The target is an NYN domain-containing protein.

Target sequence: MIFYPQERIGLFIDGSNLYAAARALGFDIDYKRLLELFAAKGRLIRAFYYTALVEDQEYSPIRPLVDWLDYNGYTMVTKPTKEFTDATGRRKIKGNMDIELAIDVMEMAPHLDHIVLFSGDGDFRRLVDAVQRKGLRVTVVSTVRSQPPMVADELRRQADTFIELLDLEPSIARAPLHREPPPSALAASHHDDDDEDDEDDEDEDDQIDQYMPK

Starting minibinder sequence: GKTRIRRLFDRFHQLILDNQDDAPEELWDEYEQFILDVVFYGYSEKEIERRFRRFARRMIRRHRDFFRRAAQ

Computed backbone of the complex, before any changes:
């Protein structure tokens, strides 16, 4: 894995794909440390983060994500989309950002020497080939060590370099956080109507509200 | 209601954002991961609200000096 210190580097992050890869590997990414890692490898020009947002953007918890990553130095690229519930009962965002990412890569290509693509999606193979034909080097960051593997073989083989995401863990992982486990379906159904009434919610809201500025 | 919790969430976020340079690193780390999980893990809306209330209360207790300063 070779980075030349004078290379102009661009990061292109498929947000949901990278989140899922890290989650499957059992660690969380500190996106400030991720940016710092690549800024140390060369001349980091831009870092783009791509995610679709649910159509009600004004009241969505996704807005804090956008603000936070922008604060940390990422250029956020978003589009509205719809959500759906998958077969496991989890809410998922419909749609992808492949076209938006590809356009940005091609527009940035004259200003870069090295593209780092954080995605395992095989649909990017043709983009990688096109960028290479413009004389750029392409690194793909994803994983073959999750079950199932999250990088398409054709994308991995197309890249000039493949970085296994698990190998980056020591450099970019957050300190382990205590997470509340997902609710069990049985426990959630027994507690929703009787033990979590509006009165309890209002008490917790008041505890939070007393520390908020006017 | 839903509108009240969403307004509390936005105010909590804005408070931290406006006071980033003073925020403890641990508060920042836990908050960032909470946001990523809310966006990408796929919790139900009701579960997000419950998790936010618990998270916010825990952060306020653990970082009382920061929240007191930020409220001024």
């Amino acid at each position: 894995m070779i980075f030349y210190p004078q290379e102009r580097i661009g990061l292109f992050i498929d947000g949901s794909n990278l989140y899922a890869a890290a989650r499957a590997l059992g660690f969380d990414i500190d996106y400030k440390r991720l940016l710092e890692l690549f800024a140390a490898k060369g001349r980091l020009i831009r870092a783009f983060y791509y995610t679709a947002l649910v159509e009600d953007q004004e009241y969505s918890p996704i807005r804090p994500l956008v603000d936070w990553l922008d604060y940390n130095g990422y250029t956020m690229v978003t589009k509205p989309t719809k959500e759906f519930t998958d077969a496991t009962g989890r809410r998922k965002i419909k749609g992808n950002m492949d076209i938006e990412l590809a356009i940005d890569v091609m527009e940035m290509a004259p200003h870069l020497d090295h593209i780092v693509l954080f995605s395992g999606d095989g649909d990017f193979r043709r983009l990688v080939d096109a960028v290479q034909r413009k004389g750029l080097r392409v690194t793909v960051v994803s994983t073959v060590r999750s079950q199932p593997p999250m990088v398409a073989d054709e994308l991995r083989r197309q890249a000039d370099t493949f970085i296994e995401l698990l190998d980056l863990e020591p450099s970019i992982a957050r300190a382990p956080l205590h997470r509340e486990p997902p609710p069990s379906a049985l426990a959630a159904s027994h507690h929703d109507d009787d033990d979590e009434d509006d009165e309890d919610d209002e008490d917790e809201d008041d505890q939070i509200d007393q520390y908020m500025p006017k | 209601g839903k509108t009240r919790i969403r307004r509390l969430f936005d105010r909590f976020h804005q408070l931290i954002l406006d006071n980033q340079d003073d925020a403890p690193e641990e508060l920042w780390d836990e908050y960032e991961q909470f946001i990523l999980d809310v966006v990408f893990y796929g919790y139900s809306e009701k579960e997000i609200e419950r998790r936010f209330r618990r998270f916010a209360r825990r952060m306020i207790r653990r970082h009382r000096d920061f929240f007191r300063r930020a409220a001024q």

All structures and binding outcomes described here are computational predictions, and none has been measured experimentally.

## Ile35Val

Ile35Val, in the binder's second helix, is computed to be neutral. Valine rests against target Pro64 and Leu65 just as isoleucine does, so this nonpolar patch appears to tolerate a side chain one carbon smaller. The starting sequence remains the working design.

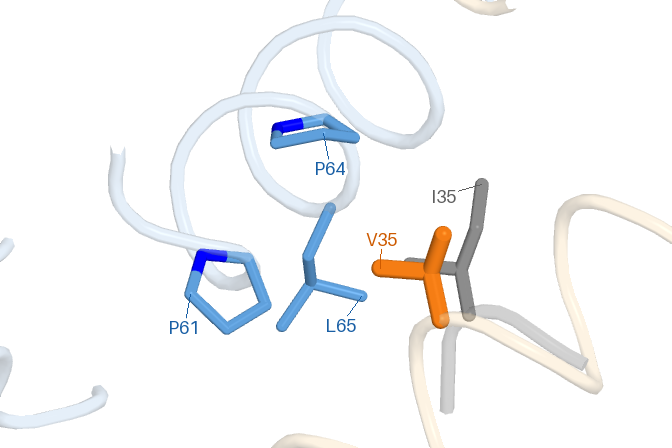
Ile35Val beside target Pro61, Pro64 and Leu65, with the old side chain gray, the new one orange and target residues blue. Dashes in these pictures mark polar contacts in a single prediction; the text counts only contacts that most of the models share.

## Leu8Asn + Asp37Gln

This double mutant is expected to reduce affinity and is set aside. In the working design, Leu8 of the first helix lies against target Asp205 and Asp209, while Asp37 of the second hydrogen-bonds to target Tyr19 and forms salt bridges with Arg23 and Arg179. The mutant cannot be placed reliably on the target. Loss of the leucine's packing or of the aspartate's charge could be responsible, but the two are not separated.

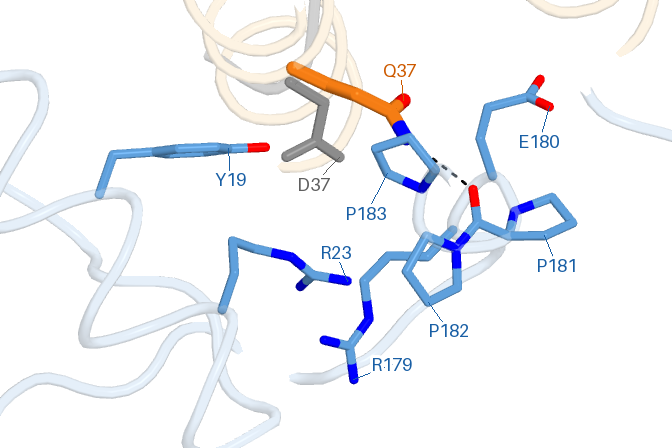
Asp37Gln with target Tyr19, Arg23 and the stretch from Arg179 to Pro183.

## Ser44Asn

No change in affinity is expected from Ser44Asn. In the loop between the binder's second and third helices, either small polar residue only grazes target Arg91, which suggests there is little to gain or lose. Serine stays.

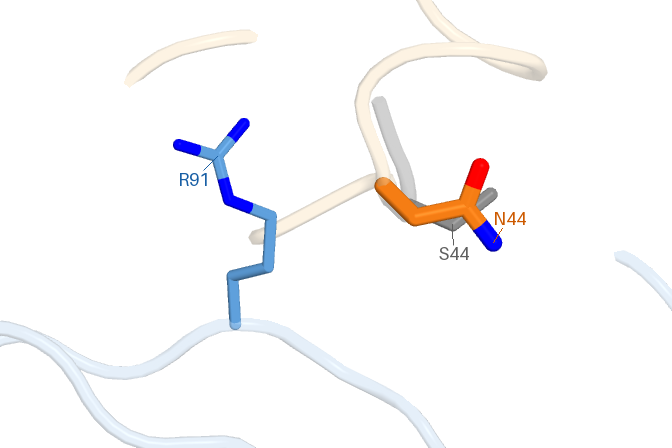
Ser44Asn near target Arg91.

## Asp21Ser

Asp21Ser is also computed to be neutral and is not kept. The aspartate, in the binder's first helix, makes only glancing contact with target Tyr71, and serine has no persistent partner. The position seems peripheral to recognition.

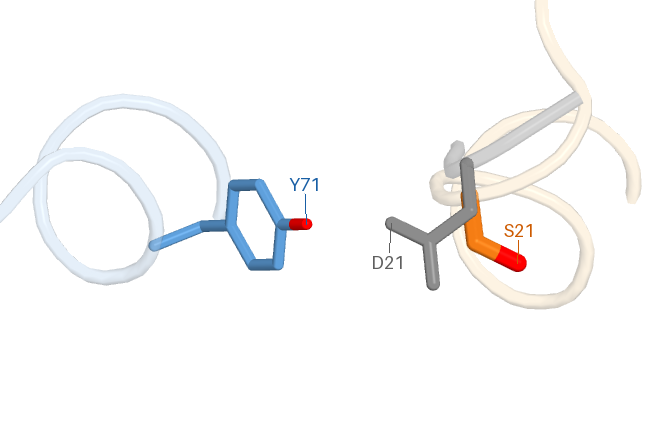
Asp21Ser with target Tyr71.

## Ile35Val + Arg50His

Combining Ile35Val with Arg50His is expected to leave affinity about the same. Binder Val35 again meets target Pro64 and Leu65. In the third helix, histidine gives up the arginine's salt bridge to target Glu180 and scarcely reaches that residue. The bridge may be dispensable, or new contacts elsewhere, such as binder Tyr31 against target Pro64, may compensate. Neither mutation is carried forward.

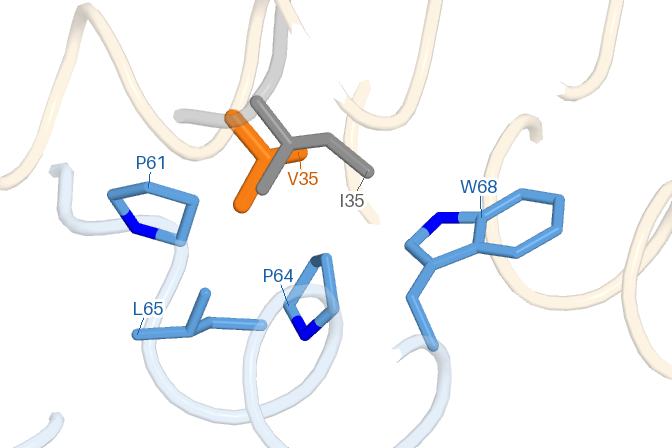
Ile35Val in the double mutant, with target Pro61, Pro64, Leu65 and Trp68.

## Phe9Met

Phe9Met, in the first helix, is computed to be strongly favorable and enters the working design. Phenylalanine sits against target Pro64, whereas methionine lies against Tyr59 in a nearby target loop. Salt bridges also appear from binder Arg4 to target Asp209 and from binder Asp10 to target Arg63, and binder Ala71 meets target Tyr211. A flexible nonpolar chain plausibly lets the helix settle more comfortably than a rigid ring allows.

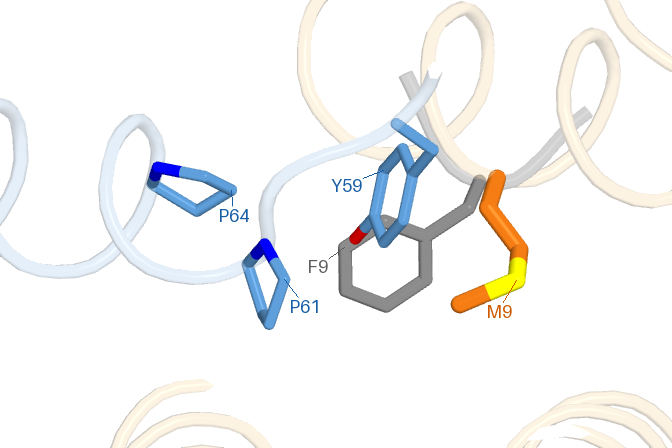
Phe9Met among target Tyr59, Pro61 and Pro64.

## Trp28Lys

In the second helix, Trp28Lys is expected to enhance affinity, and it is retained. Both side chains lean on target Trp68, lysine presumably through its methylene groups. With the bulky indole gone, binder Ile16 and Leu17 also reach Trp68, and Leu17 meets target Tyr71. This closer engagement of the first helix may outweigh the losses, which include the salt bridge from binder Asp10 to target Arg63 and a hydrogen bond from binder Gln33 to target Asp28.

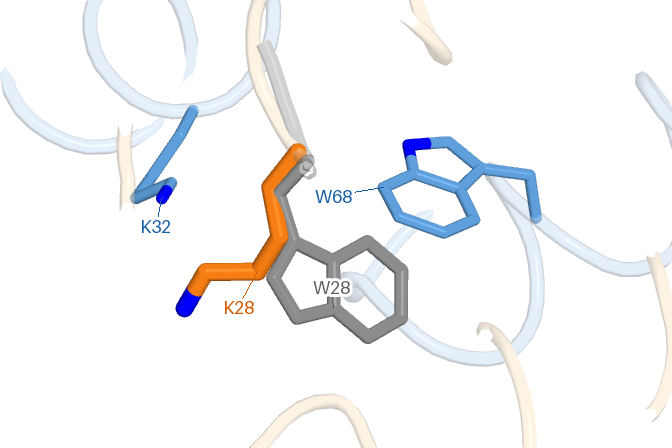
Trp28Lys with target Lys32 and Trp68.

## Gly42Gln

The loop mutation Gly42Gln is computed to make little difference. Glycine shares a main-chain hydrogen bond with target Arg91, while glutamine merely brushes that residue. The contacts do not explain why losing the bond carries no apparent cost. The working design keeps glycine.

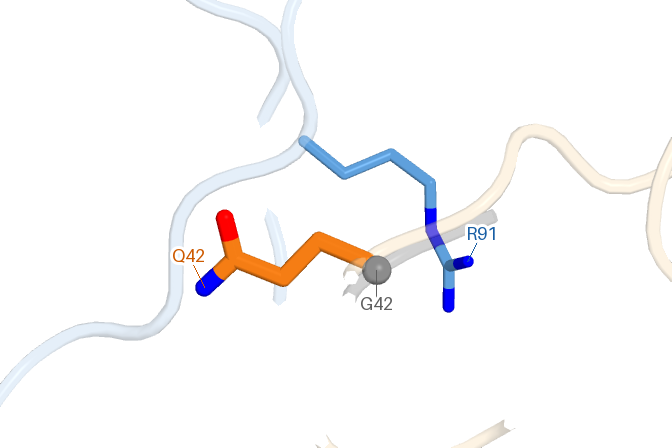
Gly42Gln next to target Arg91.

## Gln20Met

Affinity is expected to hold steady with Gln20Met, which is not adopted. From the first helix, methionine preserves the packing against target Trp68 and Tyr71 but loses glutamine's hydrogen bond to target Asn72. Covering the aromatic rings may matter more here than the polar interaction.

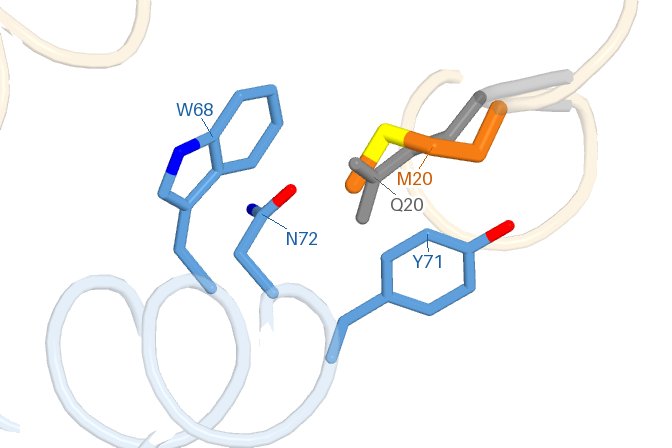
Gln20Met with target Trp68, Tyr71 and Asn72.

## Tyr31Val

Tyr31Val is computed to be unfavorable, so tyrosine remains in the second helix. Valine still touches target Trp68, but it offers less surface and is a poor helix former. Elsewhere, binder His13 loses its hydrogen bond to target Asp67, and binder Arg58 leaves target His178. New contacts, including a hydrogen bond from binder Asp21 to target Tyr71, apparently do not compensate.

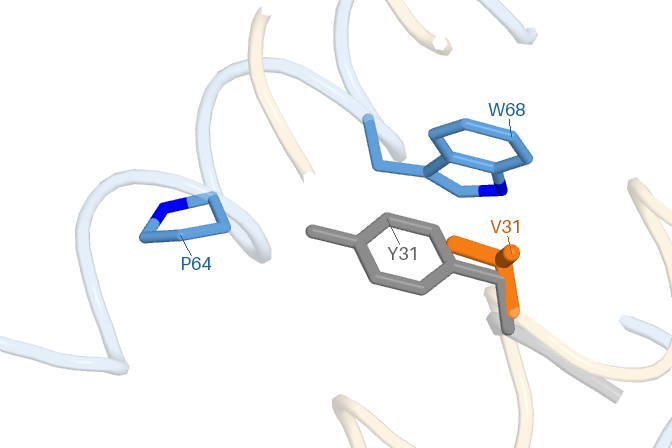
Tyr31Val beside target Pro64 and Trp68.

## Arg51Trp

The computed effect of Arg51Trp, in the third helix, is neutral. Arginine hydrogen-bonds to the main chain of target Glu180 and Pro181; tryptophan instead lies against target Pro182 and Pro183, a common pairing of aromatic and proline rings. Binder Arg6 and Arg58 gain salt bridges, while the second helix loses contacts with target Arg174 and Leu177. These exchanges seem to cancel, and arginine stays.

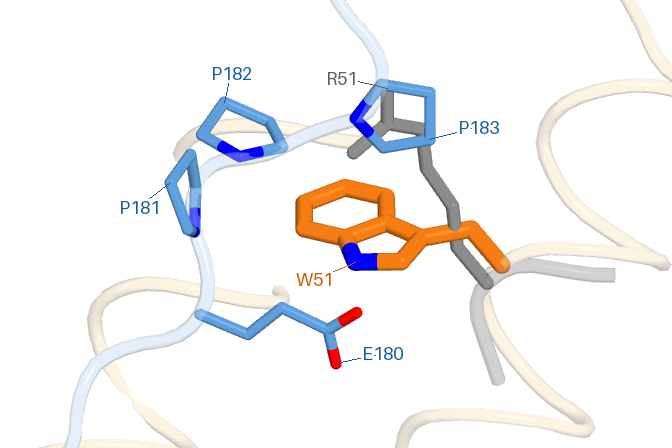
Arg51Trp along target Glu180, Pro181, Pro182 and Pro183.

## Lys2Thr

Lys2Thr is expected neither to enhance nor to reduce affinity, and it is left out. Lysine, near the binder's amino terminus, touches target Glu58, whereas threonine makes no lasting contact. This terminal interaction probably contributes little.

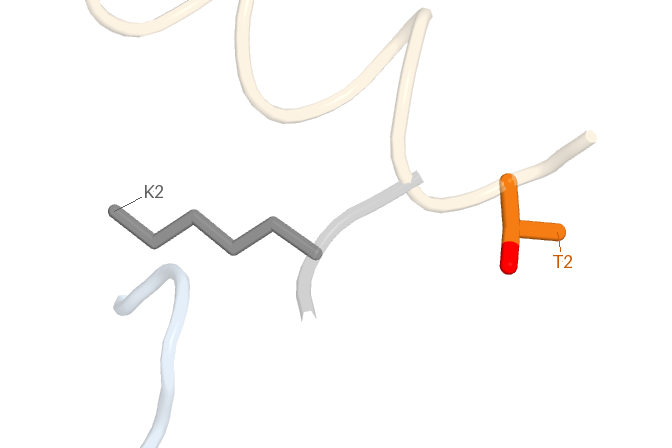
Lys2Thr, with the old binder superimposed on the new pose and no target residue near enough to be drawn.

## Tyr41Glu

Tyr41Glu, in the loop after the second helix, is computed to be favorable and joins the working design. Tyrosine rests against target Arg90 and Pro182. Glutamate keeps the main-chain hydrogen bond to Arg90, but now packs against and hydrogen-bonds to target Tyr19 and forms a salt bridge with target Arg23. Matching a carboxylate to these partners is likely worth more than the lost packing, including that of binder Phe40 on target Tyr49.

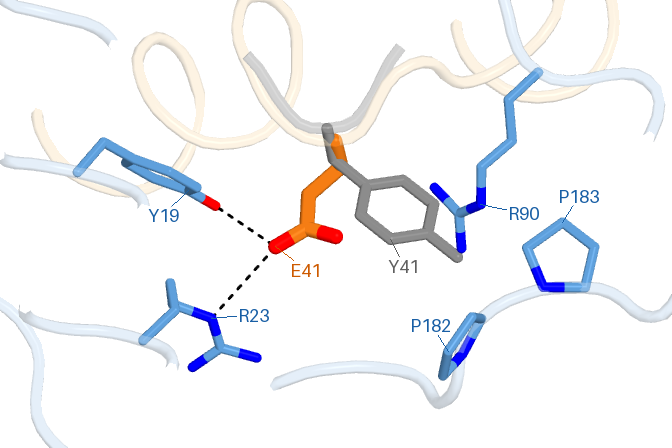
Tyr41Glu with target Tyr19, Arg23, Arg90, Pro182 and Pro183.

## Arg6Gln + Val39Ala

Together, Arg6Gln and Val39Ala are expected to enhance affinity, and both are carried forward. Each position keeps its partners: residue 6 in the first helix meets target Tyr59, and residue 39 in the second meets target Ile62 and Leu65. Nearby, binder Asp10 gains contact with target Tyr59, and binder Ile48 with target Pro61. Smaller side chains may let this target loop approach more closely, although neither mutation can be credited alone.

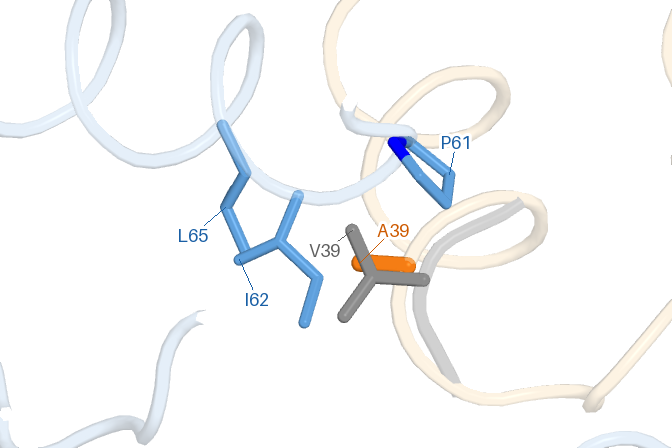
Val39Ala facing target Pro61, Ile62 and Leu65.

## Lys46Glu

The charge reversal Lys46Glu is computed to be neutral. Lysine in the third helix forms a salt bridge with target Asp194, and glutamate finds no stable replacement. The ion pair seems to add little, as is common at protein surfaces. The working design is unchanged.

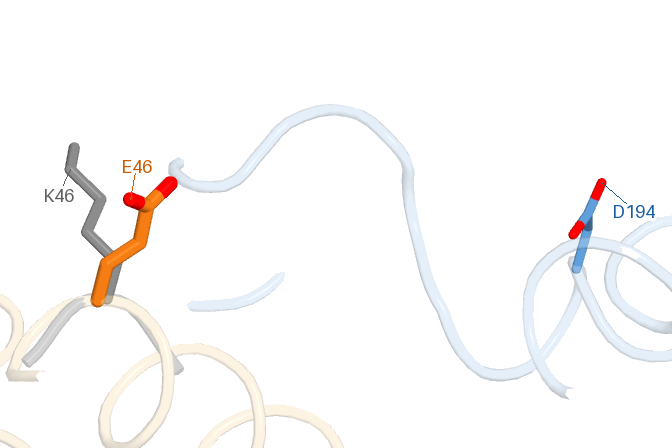
Lys46Glu with target Asp194.

## Arg57Lys

Arg57Lys, also in the third helix, is expected to leave affinity much as it is and is not kept. Lysine preserves the salt bridge to target Glu204 and the packing against Glu204 and Ile208, but lacks arginine's hydrogen bond to target Gln207. Either long, positively charged side chain appears adequate.

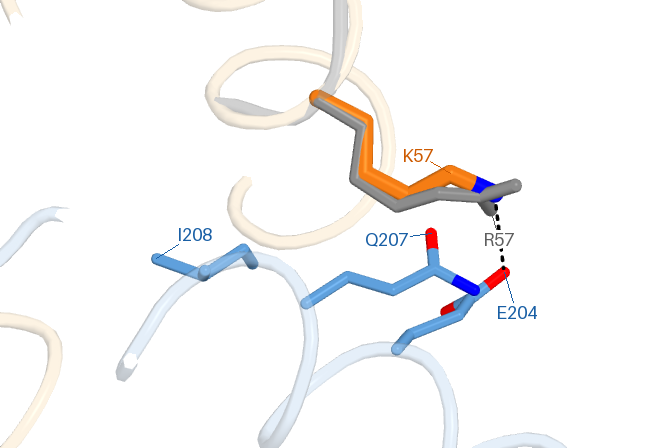
Arg57Lys with target Glu204, Gln207 and Ile208.

## What the target asks of a binder

The highest-ranked design carries Arg6Gln + Phe9Met + Trp28Lys + Val39Ala + Tyr41Glu. Its interface is modelled with confidence, and it is predicted to bind far better than the starting design.

Final sequence: GKTRIQRLMDRFHQLILDNQDDAPEELKDEYEQFILDVAFEGYSEKEIERRFRRFARRMIRRHRDFFRRAAQ

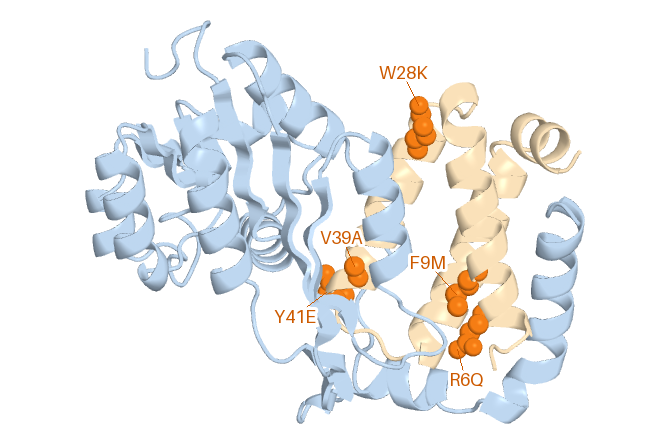
The whole final complex, with the target pale blue, the binder pale orange and the side chains that differ from the start as orange spheres.

The predictions favor close nonpolar packing along the target surface from Tyr59 to Tyr71. Binder Ile16, Leu17, Gln20, Lys28, Tyr31 and Ile35 gather around target Trp68, while binder Leu36 and Phe40 span target Tyr19 and Leu65. Fit seems to count for more than bulk. On the binder, flexible methionine is preferred at position 9 and lysine at 28, but tyrosine outperforms valine at 31. Glutamine at 6 and alanine at 39 are favored as a pair.

Around this core, the preferred model largely matches local charge. Binder Glu32, Asp37 and Glu41 pair with target Arg174, Arg179 and Arg23, respectively, and binder Arg4, Arg11, Arg53 and Arg57 face the acidic target helix from Asp201 to Asp209. The substitutions tried at binder positions 2, 20, 21, 35, 42, 44, 46, 50, 51 and 57 make little computed difference. The predictions argue against phenylalanine at 9, tryptophan at 28, valine at 31, and replacing both the nonpolar Leu8 and the charged Asp37 with neutral amides.